# Designing a minibinder against an IS66 accessory protein

The binder covered an exposed β-strand edge on the bacterial IS66 insertion sequence family accessory protein, along with a neighbouring, largely hydrophobic surface bordered by acidic side chains. All structures and outcomes here were computed, and none was measured in an assay.

Target sequence: MLGQGGPVKVYVATRPVDFRKGIDGLALAVQEMFGLDPFCGAVFVFRAKRADRIKILVWDQTGMVLVHKRLEGGKFVWPQVRDGVMRLSSAQLAALFEGLDWRLVRPERVRRPLVAG

Starting binder, 85 residues: GRRVRYEFTIKIREDDDGKGYTIPVEDLNPSPIPSSLVFHGRAKSAEEALRRAAYILALLYYGVPDPDSISYEFDGNRLILDVEV

Computed backbone of the complex, before any changes:
């Protein structure tokens, strides 16, 4: 978890956003597109129309971070759901982030959730 | 679990506004897909920005969300990330 106890929540926007947006623009997009709080400590993942680029927005209780990654020779494998937002596990996120097929990563089943103190 | 060591080249730059930091990251570990990676955000110090980047790298590259499973050291322009897997 990024600065908080408990499992980290990962949300992936399934439709592209305008990558000219910076931190403030993407935080607004979280609120407007998903009705979610960009400061809740979740990881928000966005794609450009070009499938070789992602931006990730994270609030870690001390600041908002924008992560921008571009693949040099490949395209990200992206969710194909209609709802506009999809949840991933942290393991699925790591696969997505590397440009690998995150669909082949079995979501870890939480048999006993960790209880933050 | 075992601990694994990962290395990154980083260049931490204070943004022109004096409040933000930009951190280009080069992954020195073998990767099937070469990429470019940059972190950007406001921080009260370079050390805070760097610590934040280390934790986010562990999450994004290795799926490790628990800060107790990682440690890091910064040696000039090299970030060394130790992760319990």
């Amino acid at each position: 978890m990024l600065g908080q106890g408990g499992p980290v929540k990962v949300y992936v926007a399934t439709r592209p956003v305008d990558f000219r947006k910076g931190i403030d623009g993407l935080a607004l997009a979280v609120q407007e597109m998903f009705g979610l709080d960009p400061f809740c400590g979740a990881v928000f993942v966005f794609r450009a129309k070009r499938a070789d680029r992602i931006k990730i927005l994270v609030w870690d209780q001390t600041g908002m971070v924008l992560v921008h990654k571009r693949l040099e020779g490949g395209k990200f494998v992206w969710p194909q759901v209609r709802d506009g937002v999809m949840r991933l596990s942290s393991a699925q996120l790591a696969a997505l982030f590397e440009g690998l097929d995150w669909r082949l990563v079995r979501p870890e089943r939480v048999r006993r959730p960790l209880v933050a103190g | 679990g075992r601990r694994v060591r990962y290395e990154f080249t980083i260049k931490i730059r204070e943004d022109d506004d004096g409040k933000g930091y930009t951190i280009p990251v080069e992954d020195l570990n073998p990767s099937p897909i070469p990429s470019s990676l940059v972190f950007h955000g406001r921080a009260k110090s370079a050390e805070e920005a760097l610590r934040r980047a280390a934790y986010i790298l562990a999450l994004l590259y290795y799926g490790v969300p628990d800060p107790d499973s990682i440690s890091y050291e910064f040696d000039g322009n090299r970030l060394i990330l130790d992760v319990e897997v």

The binder's third strand and the loop before it paired with the target through backbone hydrogen bonds to Leu66, His68, Arg70 and Glu72. Its first helix lay across the hydrophobic surface, with binder Arg52 forming a salt bridge to target Asp60. Each design was made from the best one so far, the incumbent, and compared with it.

## 1. Val38 to Thr

Mutating Val38 to Thr in the binder's third strand left predicted affinity about the same. Both residues hydrogen-bonded to target His68 through the backbone, which does not require a particular side chain. The starting design remained the incumbent.

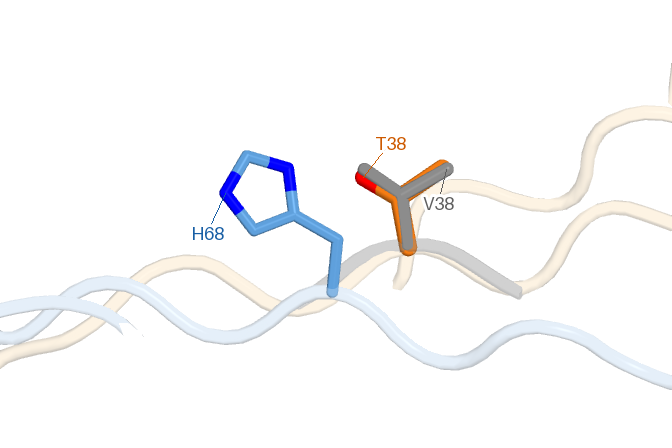
Binder Val38 to Thr beside target His68, with the old side chain in gray, the new one in orange and the target in blue. Throughout, dashed lines are the polar contacts of just the one model drawn; some don't hold up in repeat predictions, and the text doesn't count them.

## 2. Pro34 to Lys

Pro34 to Lys, in the loop before that strand, came out level in the prediction and was not kept. Lysine preserved both the backbone hydrogen bond and the packing with target Glu72, but formed no salt bridge despite the opposite charges.

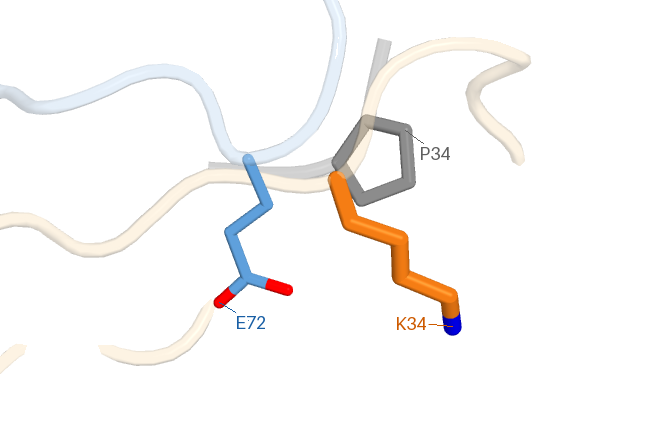
Binder Pro34 to Lys next to target Glu72.

## 3. Val38 to His and Gly63 to Glu

This design combined Val38 to His in the third strand with Gly63 to Glu in a loop, and tied with the incumbent in the prediction. His38 kept the backbone bond to target His68 and also rested against it, while Glu63 met target Ser90, which glycine had only grazed. Binder Tyr61 also gained a hydrogen bond to target Glu98. The added contacts brought no evident benefit, and neither mutation was retained.

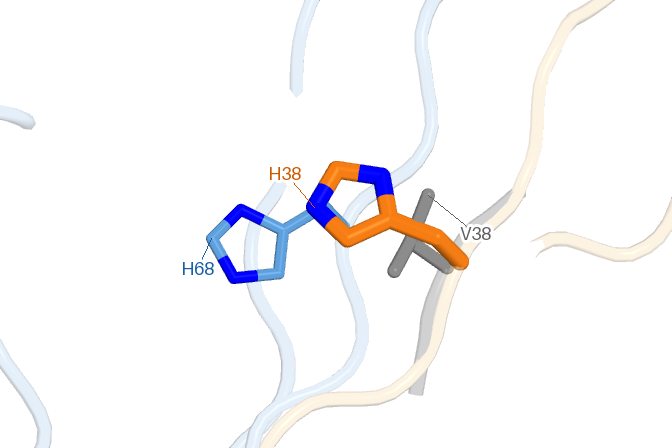
Binder Val38 to His with target His68.

## 4. Pro67 to Leu

Predicted affinity was essentially unchanged when binder loop residue Pro67 became Leu. Proline had brushed target Met1, whereas leucine lay against target Gly3. Chain ends are often mobile, so contact there may have been worth little, and proline stayed.

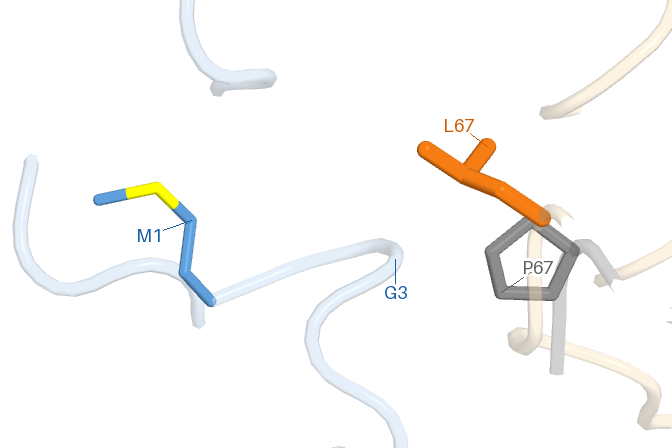
Binder Pro67 to Leu near target Met1 and Gly3.

## 5. Leu59 to Phe

Leu59 to Phe, in the binder's first helix, gave a predicted gain. Leucine had rested on target Leu2, and phenylalanine kept that contact while reaching target Val8, Val43, Ser90 and Leu93. The larger ring probably filled a mostly hydrophobic pocket that leucine had left partly empty. Binder Tyr55 and Pro67 also settled against target Met1. This design became the incumbent.

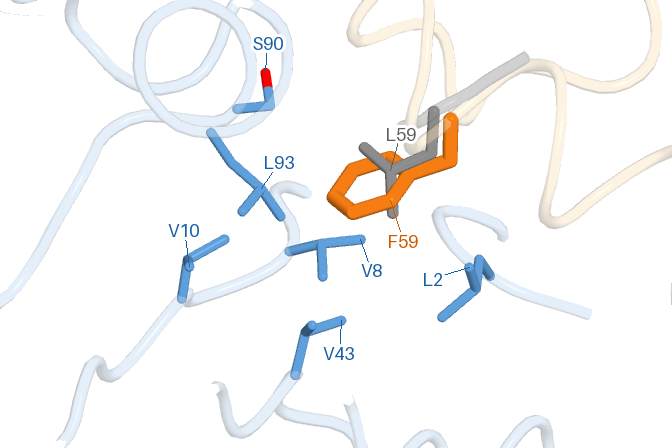
Binder Leu59 to Phe among target Leu2, Val8, Val10, Val43, Ser90 and Leu93.

## 6. Phe59 to Ser

With Phe59 mutated to Ser, the design was expected to be a weaker binder. Serine retained only target Leu2 from the ring's partners, and binder Phe39 lost contact with target Val65. A small polar side chain presumably left the pocket unfilled, so phenylalanine stayed.

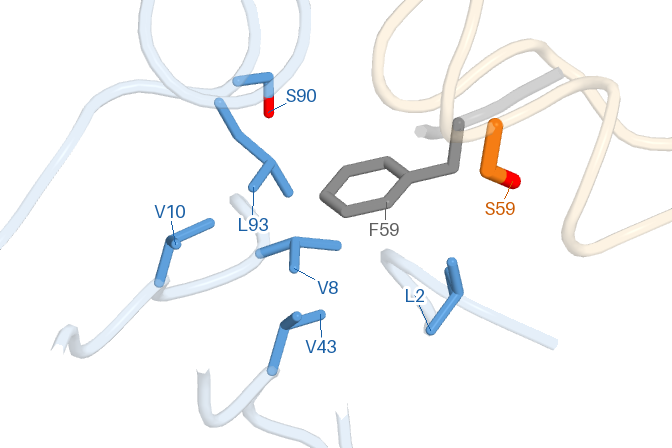
Binder Phe59 to Ser with target Leu2, Val8, Val10, Val43, Ser90 and Leu93.

## 7. Tyr55 to Asn

Changing Tyr55 to Asn in the same helix made no real difference to predicted affinity. Tyrosine had leaned on target Met1, but asparagine found no stable partner, and binder Pro67 lost Met1 too. This again suggested that the target's extreme N-terminus contributed little. The incumbent stood.

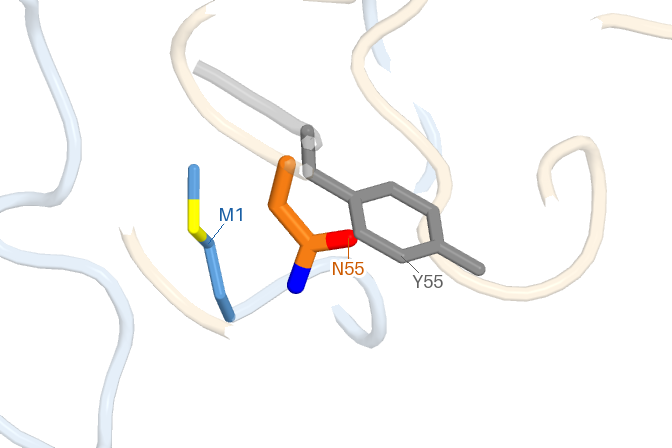
Binder Tyr55 to Asn near target Met1.

## 8. Val38 to Thr and Pro65 to Ala

Together, Val38 to Thr in the third strand and Pro65 to Ala in the loop after the helix came out ahead in the prediction. Thr38 kept the backbone bond to target His68, while position 65 shifted its contact from target Gly3 to Leu2. Binder Phe59 now also reached target Val10, and binder Arg52 pressed against target Thr62, although Pro67 left target Met1.

Removing proline may have let the loop and helix settle more closely. However, Ala65 was never tested alone, and Thr38 had been neutral only in an earlier background, so the credit could not be divided. Both mutations were carried forward.

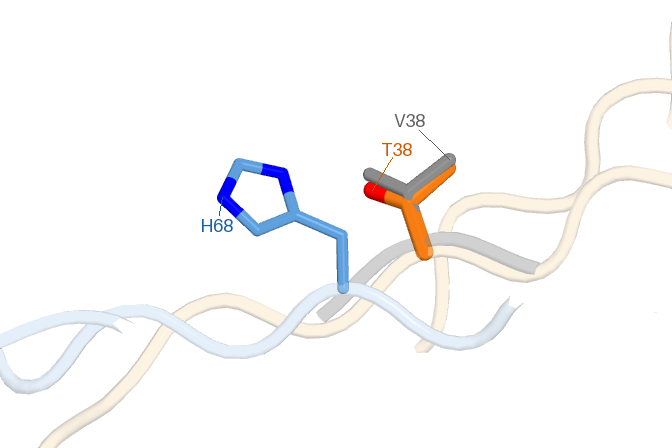
Binder Val38 to Thr alongside target His68.

## 9. Ser35 to Ala

Ser35 to Ala, at the start of the third strand, produced neither a predicted gain nor a loss. Alanine sat against target Lys69 and Leu71 as serine had, suggesting that the hydroxyl was dispensable. Binder Arg52 lost its packing with target Thr62 at no apparent cost. The mutation was not adopted.

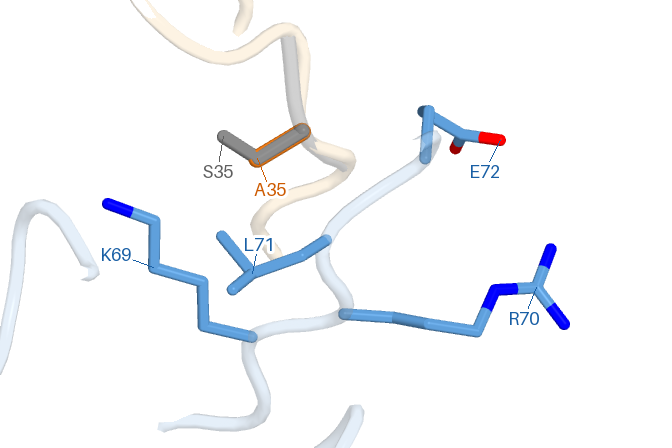
Binder Ser35 to Ala beside target Lys69, Arg70, Leu71 and Glu72.

## 10. Asp16 to Pro

The prediction held steady when binder loop residue Asp16 became Pro. Neither residue had a lasting contact with the target. Changes elsewhere included a new salt bridge from binder Arg51 to target Asp60 and a backbone bond from binder Ala65 to target Gly3, yet the incumbent kept its place.

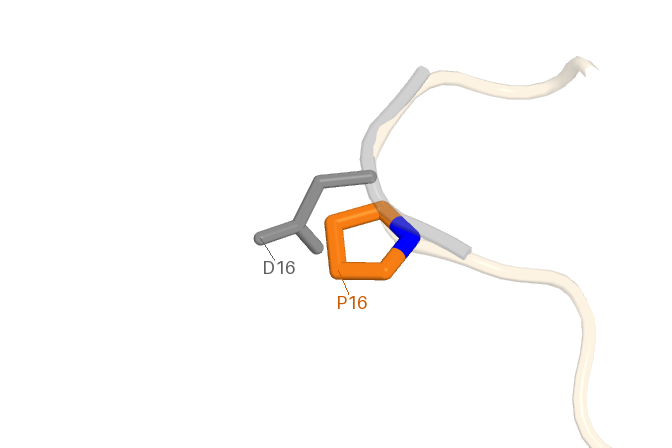
Binder Asp16 to Pro, with no target residue near enough to draw.

## 11. Ser35 to Asp and Tyr61 to Phe

Pairing Ser35 to Asp in the third strand with Tyr61 to Phe in the first helix caused a large predicted loss, and both were discarded. Asp35 gave up serine's contacts with target Lys69 and Leu71, and nearby binder Pro32 and Ile33 came away from target Leu100 and Gly99. Phe61 still met target Phe97 and Glu98, as tyrosine had.

The contacts pointed toward aspartate, which is costly to bury and poorly suited to strands. That remained an inference, since neither mutation was tested alone.

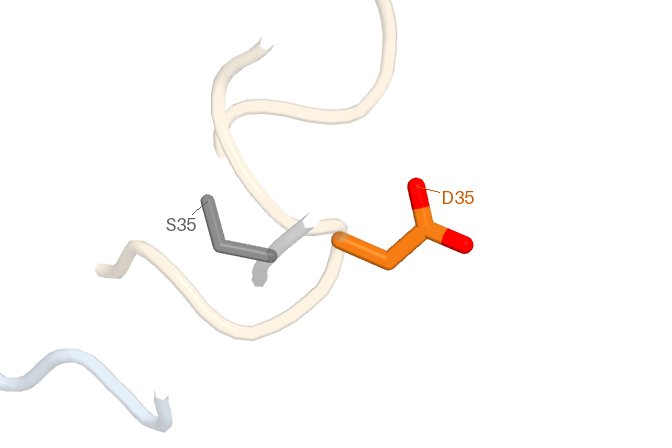
Binder Ser35 to Asp, with the old binder laid onto the new pose and no target residue near enough to draw.

## 12. Phe59 to Ala and Tyr61 to Ile

The helix mutations Phe59 to Ala and Tyr61 to Ile came out behind in the prediction. Alanine merely skimmed target Leu2, vacating the pocket. Isoleucine lost tyrosine's contacts with target Phe97 and Glu98 and only grazed target Ala94. Reduced packing at either site could have contributed, and the incumbent was retained.

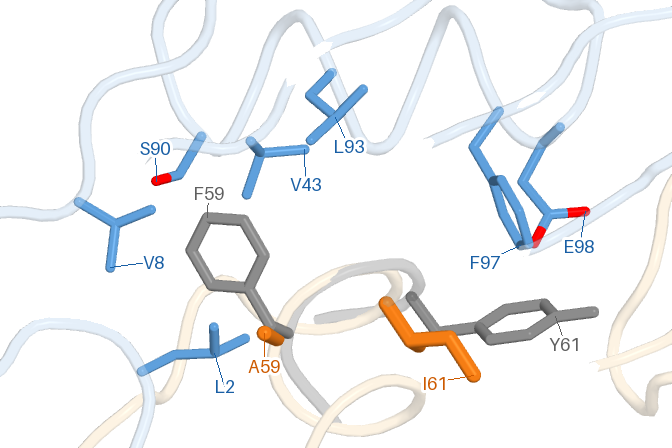
Binder Phe59 to Ala and Tyr61 to Ile with target Leu2, Val8, Val43, Ser90, Leu93, Phe97 and Glu98.

## 13. Tyr61 to Leu

Tyr61 to Leu alone was expected to bind about as well as the incumbent. Leucine held on to target Phe97 but not Glu98, suggesting that hydrophobic contact with Phe97 sufficed here without an aromatic ring. Tyrosine stayed.

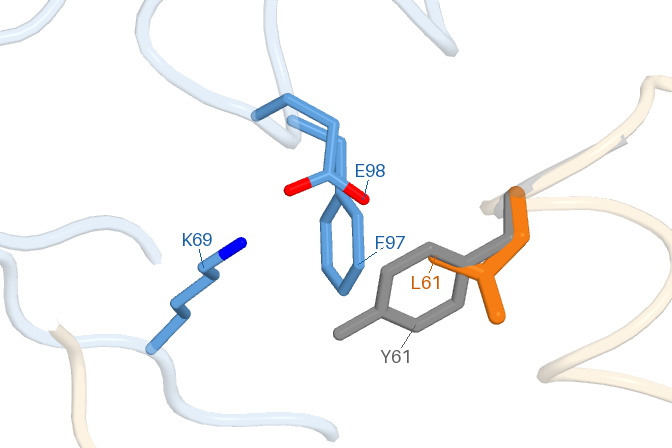
Binder Tyr61 to Leu near target Lys69, Phe97 and Glu98.

## 14. Thr38 to Leu and Phe59 to Met

Predicted affinity was lower with Thr38 to Leu in the strand and Phe59 to Met in the helix. Leu38 preserved the backbone bond to target His68. Methionine reached target Leu2 and Val43 but lost Val8, Val10 and Ser90. Its slender, flexible chain probably filled the pocket less well than a ring, though a cost from Leu38 could not be excluded. Neither was kept.

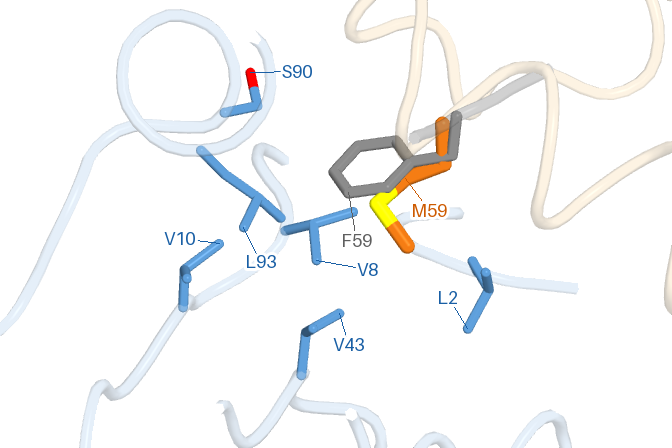
Binder Phe59 to Met among target Leu2, Val8, Val10, Val43, Ser90 and Leu93.

## 15. Leu37 to Gln and Phe59 to Ile

A design carrying Leu37 to Gln in the strand and Phe59 to Ile in the helix fell far behind in the prediction. Glutamine stayed against target Lys69 but lost leucine's contact with target Phe97. Isoleucine made only glancing contact with target Val8 and Val43 in the pocket. Weakening both hydrophobic patches at once may explain the size of the loss. Both mutations were dropped.

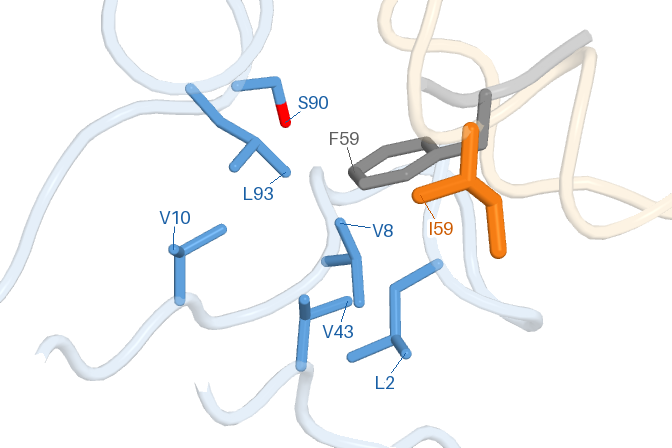
Binder Phe59 to Ile with target Leu2, Val8, Val10, Val43, Ser90 and Leu93.

## 16. Tyr6 to Arg

With Tyr6 mutated to Arg in the first strand, the design was expected to be a stronger binder. Tyrosine had made no consistent target contact, whereas arginine formed a salt bridge with target Glu98. That glutamate also lay near binder Asp27, so the long, positive side chain may have eased the repulsion between them as well. This design became the incumbent.

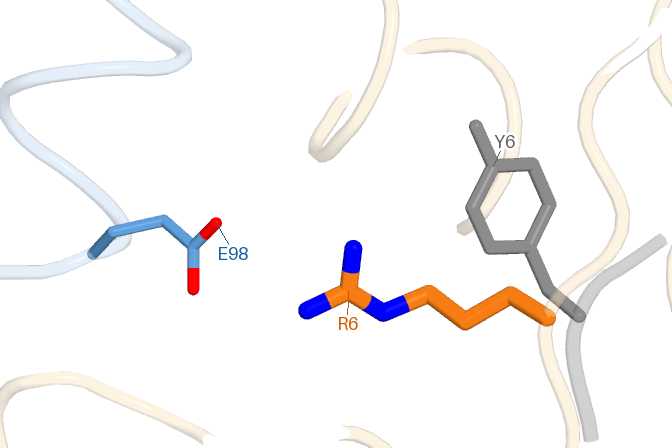
Binder Tyr6 to Arg beside target Glu98.

## 17. Thr9 to Asp

Thr9 to Asp, also in the first strand, left predicted affinity about where it was. Neither side chain engaged the target steadily, which fitted the neutral outcome, and threonine stayed.

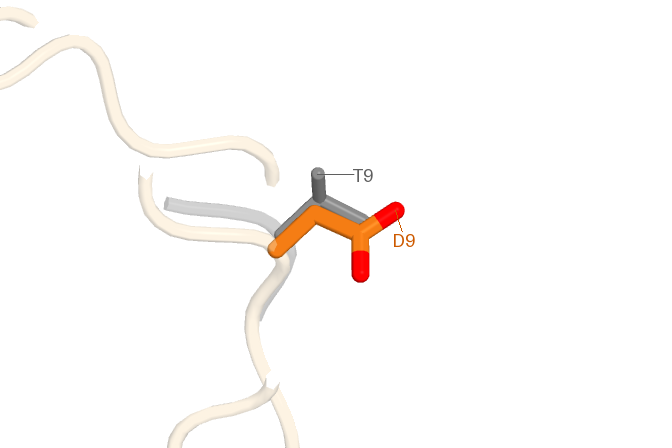
Binder Thr9 to Asp, with no target residue close enough to show.

## The best design

Design 16 was the best overall. It carried Tyr6 to Arg, Val38 to Thr, Leu59 to Phe and Pro65 to Ala. Its predicted affinity was far higher than that of the start, and its interface was modelled with confidence.

Final sequence: GRRVRREFTIKIREDDDGKGYTIPVEDLNPSPIPSSLTFHGRAKSAEEALRRAAYILAFLYYGVADPDSISYEFDGNRLILDVEV

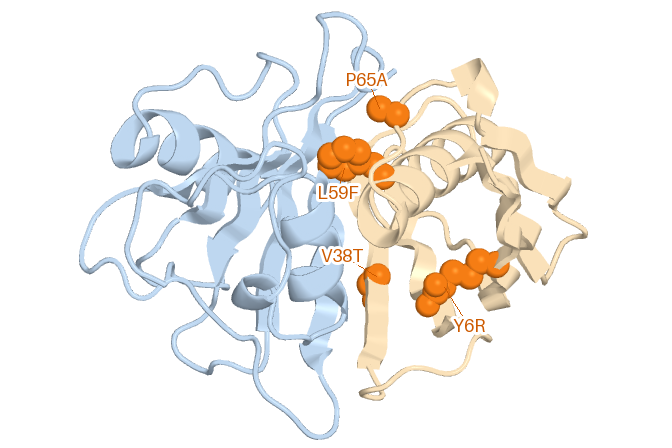
The whole final complex, with the target in pale blue, the binder in pale orange and the side chains that differ from the start as orange spheres.

## What this target wants from a binder

The predictions favored phenylalanine at binder position 59, in the pocket lined by target Leu2, Val8, Val10, Val43, Ser90 and Leu93. Leucine and serine did less well, as did the double mutants containing alanine, methionine or isoleucine there. They also favored arginine at position 6, within reach of target Glu98.

The best design retained backbone pairing through binder positions 34, 36, 38 and 40, hydrophobic packing from binder Leu37, Phe39, Ile56 and Leu60, and the Arg52 salt bridge to target Asp60, though most of these positions were never varied. Thr38 and Ala65 were favored as a pair. Position 35 accepted the small residues serine and alanine, and position 61 accepted tyrosine or leucine against target Phe97.

Above all, the predictions argued against shrinking Phe59. On the less certain evidence of double mutants, they also argued against aspartate at 35 and a polar residue at 37. Extra contact with the very tip of the target's N-terminus offered little predicted benefit by itself.